The target is a Deinococcus protein containing an N-terminal domain of the thiol:disulfide interchange protein DsbD. Its binding site combines an exposed strand edge, neighboring loops and a tryptophan-bearing C-terminal tail.

Target sequence: MRPLPLLLAPLLLSAGVAGATPLTVEVRFDLHGVLVNRAAPSALTLHGPGRAPLPVRLSGPASVTHPESFGLLLPVRVTLPAAPAGELRLRGPLFVCGLRERVCRRVDLNLPVPVTAGAARVTVTDADLAPRRSLWPGR

Starting minibinder, 79 residues: MKRRIIRFRFFGKPPITLTKDNIKIRRLPFGQWLLTLRNPDTGEEEFFIVPESEAPKLTFDSVVEILKKFGEAEVEDEE

The two are predicted to dock like this:
């Protein structure tokens, strides 16, 4: 007869030692004046101290009028095994097109992701995707 | 004539010189191009998506037409 409680006890101890409650992070997009190119090499990640960046994969239907861009970016949920010891950030490049612009520009996000009352949520807005000052002479 | 360069001056600013070493062109889906321009003075990069409607083919010589949207630009031969 196998001692079933002994097998469960090691598993329970390992889970307790492995730590905190998983944290679900929600990334939402509230964009009205710009489109995000879906064919360009966007690479958003959740970044926190002492951990490898965790990818945030963009999805949503293509724009009817600009099929190379998302018409709507769906919310993205990413599960972390535990809340990070420090600040969580949403980082990485997006390629952003104005509704009337013919050439799109890269925007490098670096947004804090606040964890408040057990929830982690960040909303990317038009203002977060506004063109930064040019690093070229003349901007 | 040894090589071609692009002289670029954003309005009201000092000119810069771009060579093939400062320009990367990569094909993307939907006939798009990823254009990477490296500032020769700072090393910092700027990235553009150029749609097919703006450039069915994007080459070193035709990058000048994209830059003309932002300032004065011309292709020259350098010894």
């Amino acid at each position: 007869m196998r001692p079933l409680p002994l097998l469960l006890a090691p598993l329970l101890l390992s889970a307790g030692v492995a730590g905190a409650t998983p944290l679900t992070v929600e990334v939402r997009f509230d964009l009205h004046g710009v489109l995000v190119n879906r064919a360009a090499p966007s690479a958003l990640t959740l970044h926190g101290p002492g951990r490898a960046p965790l990818p945030v994969r963009l999805s949503g239907p293509a724009s009817v009028t600009h099929p190379e861009s998302f018409g709507l970016l769906l919310p993205v949920r990413v599960t972390l095994p535990a809340a990070p010891a420090g600040e969580l950030r949403l980082r990485g490049p997006l390629f952003v097109c104005g509704l009337r612009e013919r050439v799109c520009r890269r925007v490098d996000l670096n947004l804090p992701v606040p964890v408040t009352a057990g929830a982690a949520r960040v909303t990317v807005t038009d203002a977060d995707l506004a063109p930064r000052r040019s690093l070229w002479p003349g901007r | 004539m040894k090589r071609r360069i692009i002289r670029f001056r954003f309005f009201g600013k000092p000119p810069i010189t771009l060579t093939k070493d400062n320009i990367k062109i990569r094909r993307l889906p939907f006939g798009q191009w990823l254009l990477t321009l490296r500032n020769p003075d700072t090393g910092e990069e700027e990235f553009f998506i150029v749609p097919e409607s703006e450039a069915p083919k994007l080459t070193f010589d035709s990058v000048v037409e994209i830059l003309k949207k932002f300032g004065e630009a011309e292709v020259e031969d350098e010894e």

All structures and binding effects described here are inferred by computation, not observed in experiments.

At the start, binder Phe47 and Ile49, in strand 5, form backbone hydrogen bonds with target Arg106 and Cys104. Binder Pro29 and Phe30 rest on the loop around target Ala39, while several side chains gather around target Trp136 in the tail. Each mutant is made from and compared with the baseline, the best design so far. Residues belong to the binder unless marked as the target's.

## Mutant 1

Problem: Glu44 in strand 5 touches target Leu135, and loop residue Glu54 forms a salt bridge with target Arg102. What does Glu44Arg + Glu54Asp do?

Solution: It is predicted to destabilize the complex and is dropped. No reliable pose emerges, but Arg44 may repel the arginine-rich tail, or the shorter Asp54 may miss its partner.

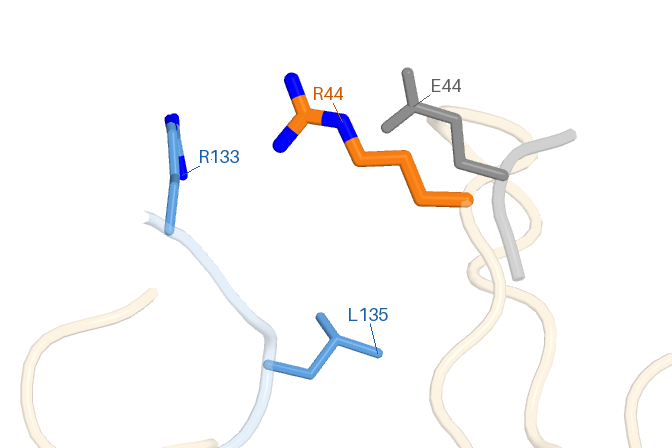
Glu44Arg, with the old side chain in gray, the new in orange, and target Arg133 and Leu135 in blue. Each close-up shows one of several predicted models, with close polar atoms joined by dashes; the text follows the consensus of the predictions, so the two can differ.

## Mutant 2

Problem: Loop residue Lys13 lies against target Pro137, and Leu37 in strand 4 against target Trp136. How does Lys13Tyr + Leu37Met fare?

Solution: The mutant is predicted to bind more weakly, so the baseline stays. Its placement is too uncertain for contacts to explain the loss or single out either mutation.

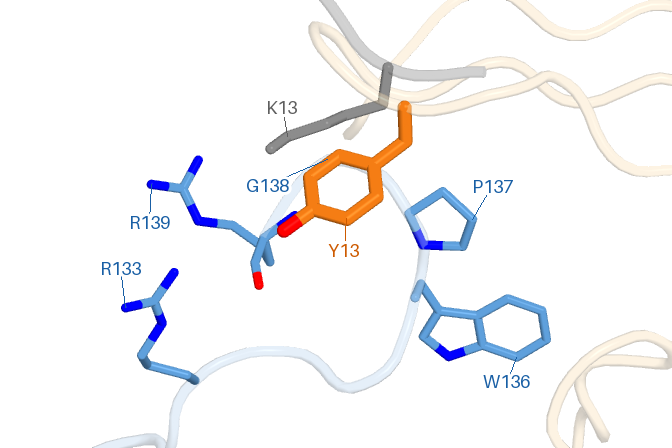
Lys13Tyr, laid onto the earlier pose, near target Trp136, Pro137 and Gly138.

## Mutant 3

Problem: Phe8 in strand 1 has no stable contact, while Ile49 fits against target Ala40, Phe95 and Cys104. What follows from Phe8Tyr + Ile49Val?

Solution: The pair is predicted to stabilize the complex greatly and becomes the baseline. Tyr8 hydrogen-bonds to the backbone of target Leu135 and meets target Trp136, while Lys13 and Glu44 gain hydrogen bonds to the tail. Val49 gives up target Ala40 but keeps the strand pairing. The added hydroxyl may anchor the tail, and valine suits a strand, though their contributions cannot be separated.

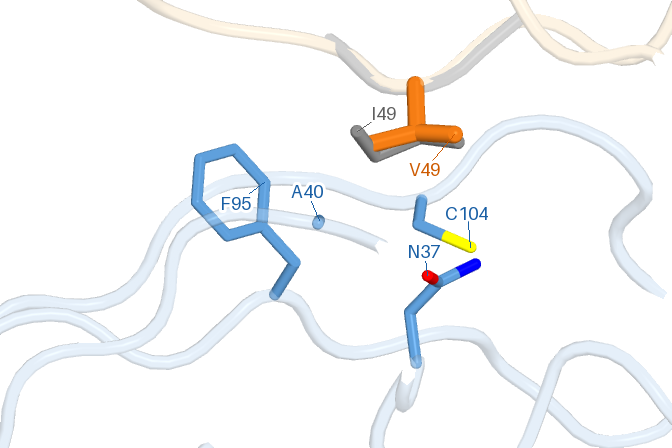
Ile49Val among target Asn37, Ala40, Phe95 and Cys104.

## Mutant 4

Problem: Loop residue Phe10 grazes target Pro137, and Val49 contacts target Phe95 and Cys104. What about Phe10Met + Val49Leu?

Solution: The predicted effect is neutral, and neither mutation is kept. Leu49 additionally reaches target Asn37 and Ala40, while Met10 only skims the tail. Leucine apparently fits without an evident advantage.

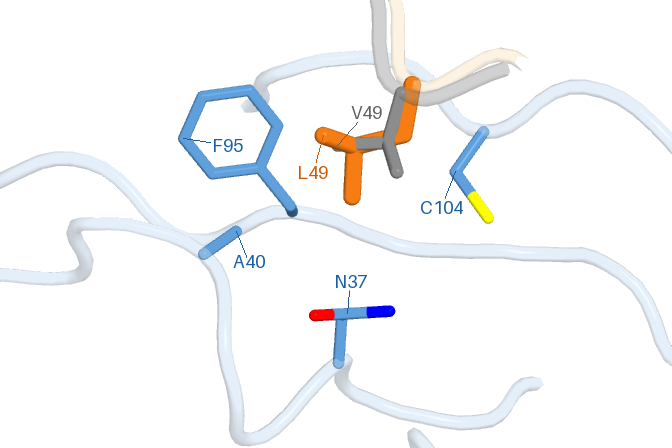
Val49Leu among target Asn37, Ala40, Phe95 and Cys104.

## Mutant 5

Problem: Leu37 touches target Trp136. Glu46 in strand 5 touches target Leu135 and Trp136 and forms a salt bridge with target Arg105. What does Leu37Val + Glu46Val do?

Solution: This mutant is predicted to bind far more weakly and is discarded. Both valines still touch the tail, but the salt bridge disappears and Leu18 leaves target Trp136. Losing the charge pair is a likely cause, though it is not tested alone.

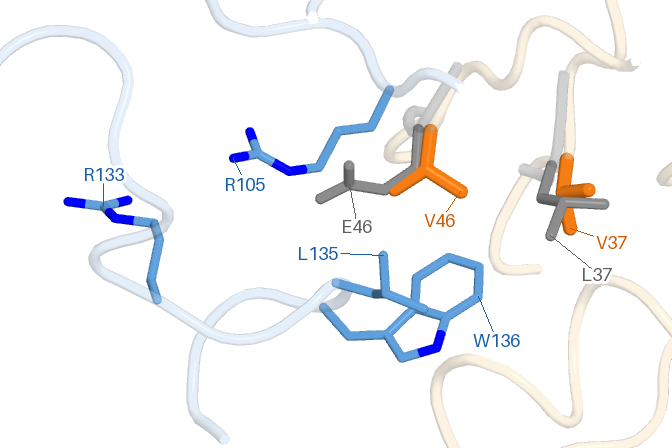
Leu37Val + Glu46Val near target Arg105, Leu135 and Trp136.

## Mutant 6

Problem: Val49 sits against target Phe95 and pairs with target Cys104. What is the effect of Val49Phe?

Solution: The predicted effect is strongly negative, so valine stays. There is no trustworthy pose, but the ring is probably too bulky for the space beside the paired strands.

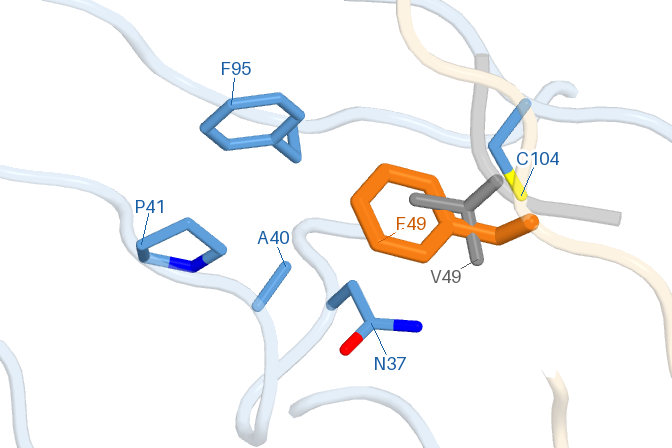
Val49Phe near target Ala40, Pro41, Phe95 and Cys104.

## Mutant 7

Problem: Phe47 lies against target Phe95 and Arg106. How does Phe47Gln fare?

Solution: It is predicted to bind more tightly and becomes the baseline. Gln47 preserves both contacts and the backbone pairing, and adds a hydrogen bond to target Arg106. A polar amide seems to suit this charged neighbor better than a phenyl ring does.

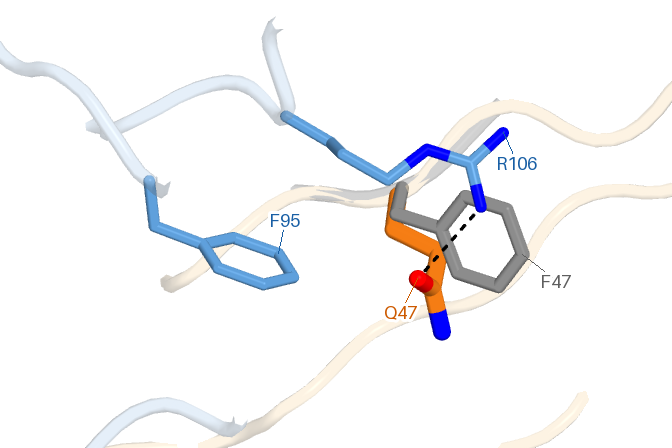
Phe47Gln beside target Phe95 and Arg106.

## Mutant 8

Problem: Leu28 in strand 3 rests on target Ala40. What happens with Leu28Asp?

Solution: It is predicted to destabilize the complex greatly and is rejected. Asp28 makes no lasting contact, the binder shifts, and packing on target Ala39 and Trp136 is reduced. A short, charged side chain is probably a poor match for this nonpolar patch.

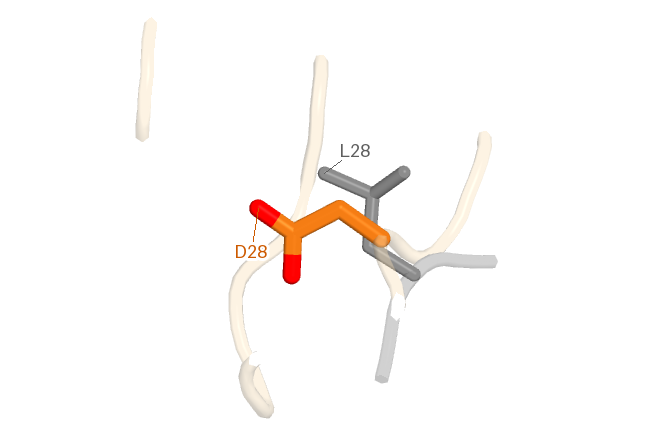
Leu28Asp, with the old binder laid onto the new pose and no target residue close enough to draw.

## Mutant 9

Problem: Pro29 touches target Ala39, and Asn39 in strand 4 touches target Trp136. What does Pro29Ala + Asn39Asp do?

Solution: Predicted binding is about the same, and the baseline stands. Ala29 only brushes its partner and Asp39 loses contact, suggesting that neither interaction is essential here.

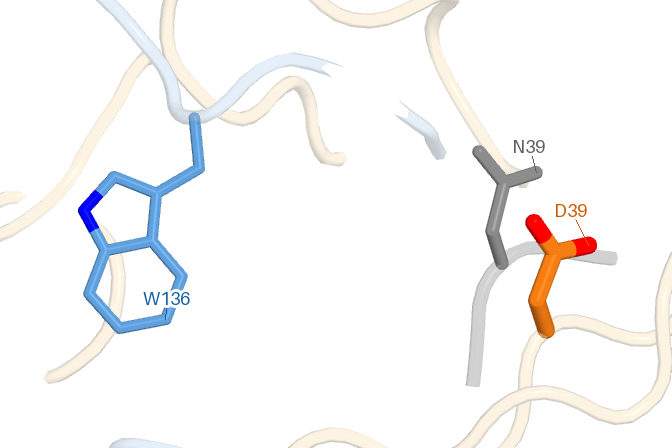
Asn39Asp near target Trp136.

## Mutant 10

Problem: Binder Arg38 in strand 4 grazes target Trp136, and Glu54 lies against target Arg102. What about Arg38Ile + Glu54Met?

Solution: The predicted effect is neutral, so the pair is left behind. Ile38 remains marginal, and Met54 moves to target Val103, perhaps trading one modest contact for another.

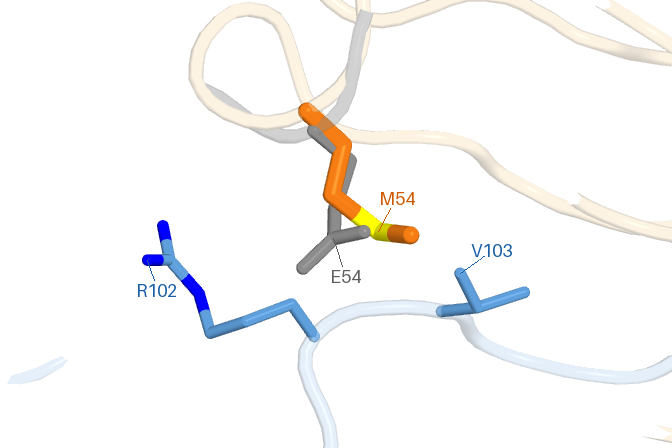
Glu54Met beside target Arg102 and Val103.

## Mutant 11

Problem: Lys13 now lacks a stable contact, and loop residue Ser53 just reaches target Arg102. How does Lys13Gly + Ser53Pro fare?

Solution: Predicted stability hardly changes, and the baseline stays. Neither new residue engages the target, which may explain why these loops tolerate changes in flexibility.

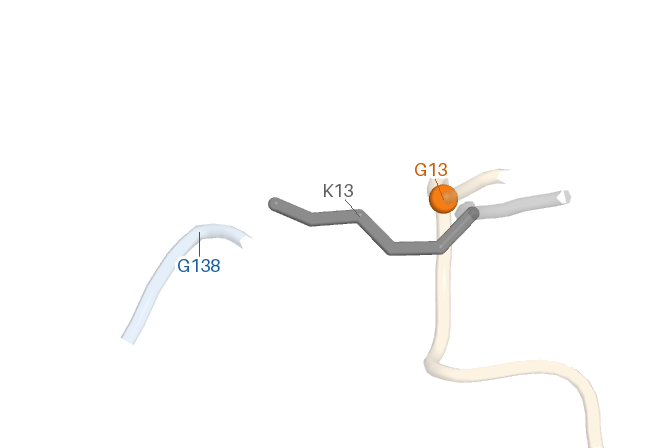
Lys13Gly near target Gly138.

## Mutant 12

Problem: Leu34 in strand 4 contacts target Pro41 and Phe95. Glu44 has a backbone hydrogen bond to target Trp136 and a salt bridge with target Arg139. What does Leu34Phe + Glu44Lys do?

Solution: It is predicted to bind about as well and is not adopted. Phe34 keeps both partners, while Lys44 loses its own. The binder shifts, shedding packing on target Trp136 as Phe10 meets target Arg105, possibly in compensation.

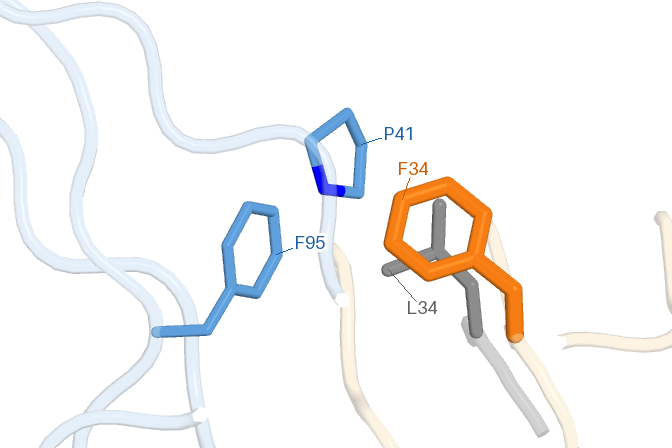
Leu34Phe beside target Pro41 and Phe95.

## Mutant 13

Problem: Arg26 in strand 3 lightly touches target Pro41. What follows from Arg26Lys?

Solution: No clear change is predicted, so arginine remains. Lys26 has no persistent contact and keeps the positive charge at what seems a peripheral position.

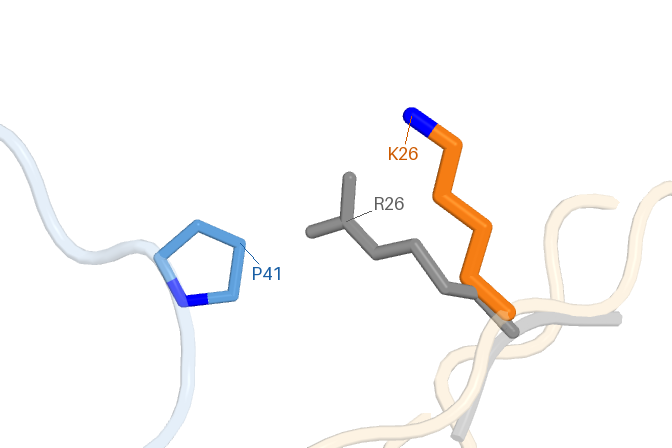
Arg26Lys near target Pro41.

## Mutant 14

Problem: Leu37 rests against target Trp136. What is the effect of Leu37Thr?

Solution: The predicted effect is neutral, and leucine stays. Thr37 loses the contact, and the binder shifts, with contact changes like those of mutant 12. Leucine thus appears dispensable, which points toward Glu46Val as the main liability in mutant 5.

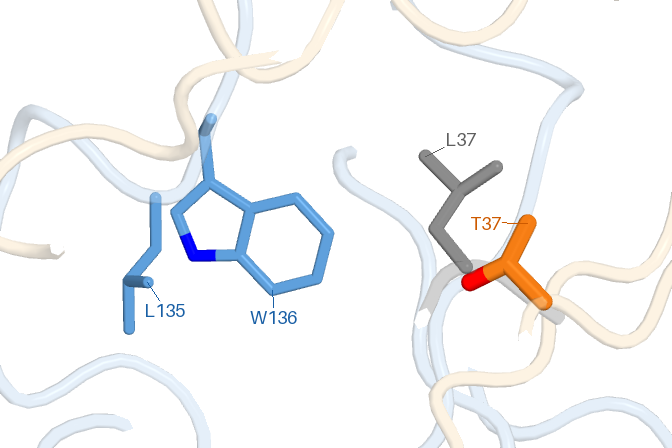
Leu37Thr near target Leu135 and Trp136.

## Mutant 15

Problem: Phe30 covers target Arg38, Ala39 and Glu68, while Glu44 bonds with target Trp136 and Arg139. How does Phe30Trp + Glu44Asp fare?

Solution: Predicted binding is similar, and the baseline holds. Trp30 loses target Glu68, and Asp44 disengages. New contacts with target Glu101 and Val103 may offset this, although one brings Glu54 near a like charge.

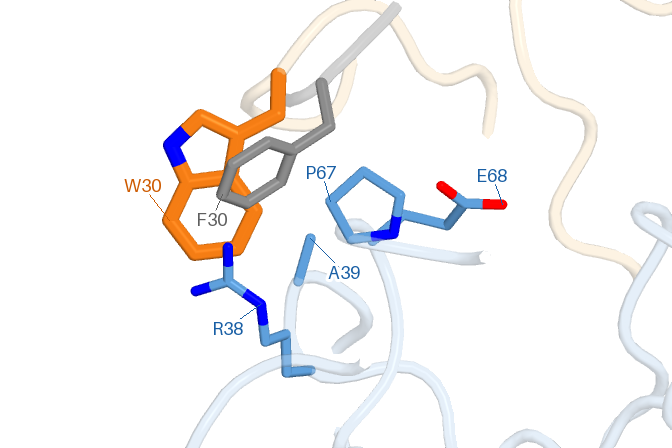
Phe30Trp near target Arg38, Ala39, Pro67 and Glu68.

## Mutant 16

Problem: In strand 5, Glu45 skims target Trp136, while Val49 touches target Phe95 and pairs with target Cys104. What about Glu45Tyr + Val49Ile?

Solution: The predicted effect is negative, and the pair is dropped. Tyr45 finds no stable partner. Ile49 reaches target Ala40, but the binder shifts and Leu28 loses that same residue. Isoleucine may crowd this spot, though the equally large leucine is tolerated in mutant 4 and Tyr45 could contribute.

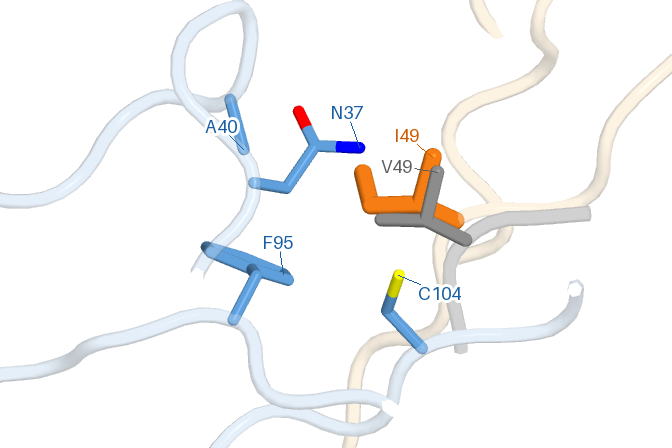
Val49Ile among target Asn37, Ala40, Phe95 and Cys104.

## Mutant 17

Problem: Leu34 contacts target Pro41 and Phe95. What does Leu34Met do?

Solution: The complex is predicted to be about equally stable, so leucine is retained. Met34 keeps both contacts, as phenylalanine does, suggesting that this patch accepts varied hydrophobic shapes.

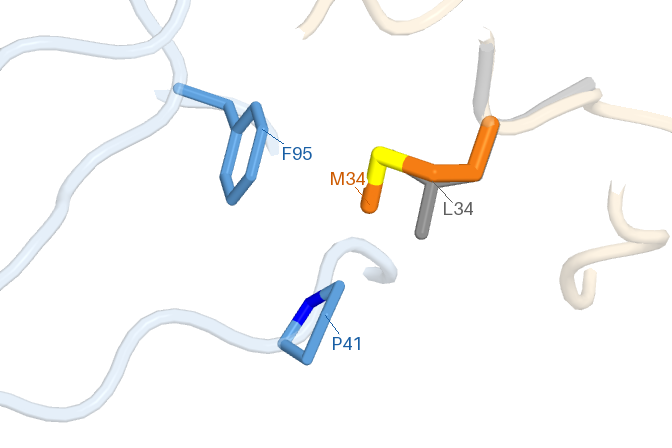
Leu34Met beside target Pro41 and Phe95.

## Mutant 18

Problem: Lys13 has no lasting contact, and Leu67 in the helix grazes target Leu135. What happens with Lys13Tyr + Leu67Met?

Solution: The pair is predicted to stabilize the complex and becomes the baseline. Tyr13 lies on target Pro137 and Gly138, Met67 reaches target Leu135 and Trp136, and Ile16 and Phe70 also gain tail contacts. Fuller enclosure of the tail is the likely reason. Lys13Tyr also appears in the unfavorable mutant 2, so its value may depend on the accompanying mutations.

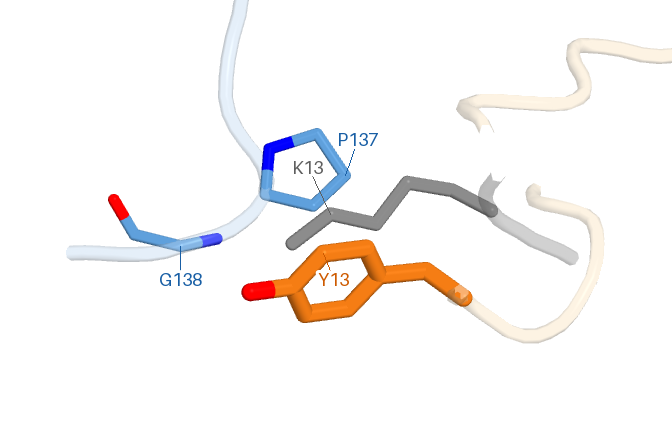
Lys13Tyr beside target Pro137 and Gly138.

## Mutant 19

Problem: Leu28 touches target Ala40, and Asn39 touches target Trp136. How does Leu28Ile + Asn39Asp fare?

Solution: It is predicted to bind far more weakly and is discarded. Ile28 keeps its contact, but Asp39 disengages, Tyr8 loses its hydrogen bond, and Ile16 and Met67 lose some tail packing. Since Asn39Asp is tolerated in mutant 9, the cause may be isoleucine's branching, a new charge beside the more enclosed tail, or both.

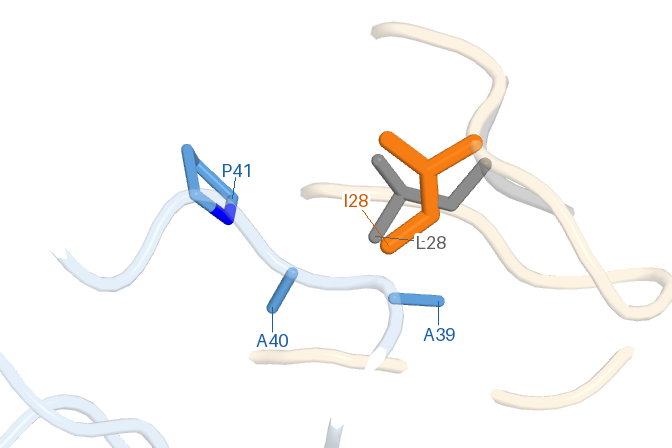
Leu28Ile near target Ala39, Ala40 and Pro41.

## What the predictions favor

The best design is mutant 18, carrying Phe8Tyr + Lys13Tyr + Phe47Gln + Ile49Val + Leu67Met. It is predicted to bind far more tightly than the start, with a confidently modelled interface.

Final sequence: MKRRIIRYRFFGYPPITLTKDNIKIRRLPFGQWLLTLRNPDTGEEEQFVVPESEAPKLTFDSVVEIMKKFGEAEVEDEE

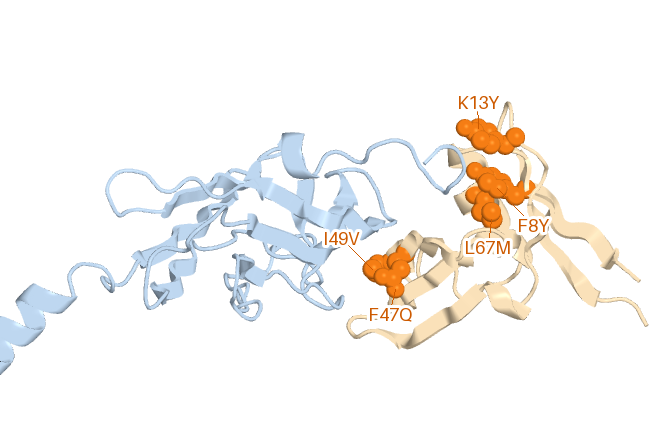
The final complex, with the target in pale blue, the binder in pale orange and mutated side chains as orange spheres.

The predictions favor a binder strand paired with target Cys104 and Arg106. Along it, they prefer compact valine at 49, hydrogen-bonding glutamine at 47, and glutamate at 46 opposite target Arg105. Nearby, they favor leucine at 28 against target Ala40 and accept several hydrophobic residues at 34.

They also favor surrounding the tail at target Leu135, Trp136 and Pro137, with Tyr8 bonding to its backbone and Tyr13 and Met67 packing against it, although each of these arrives as part of a pair.

The clearest things to avoid are an aromatic ring at 49 and aspartate at 28, along with the combinations Leu37Val + Glu46Val and Leu28Ile + Asn39Asp.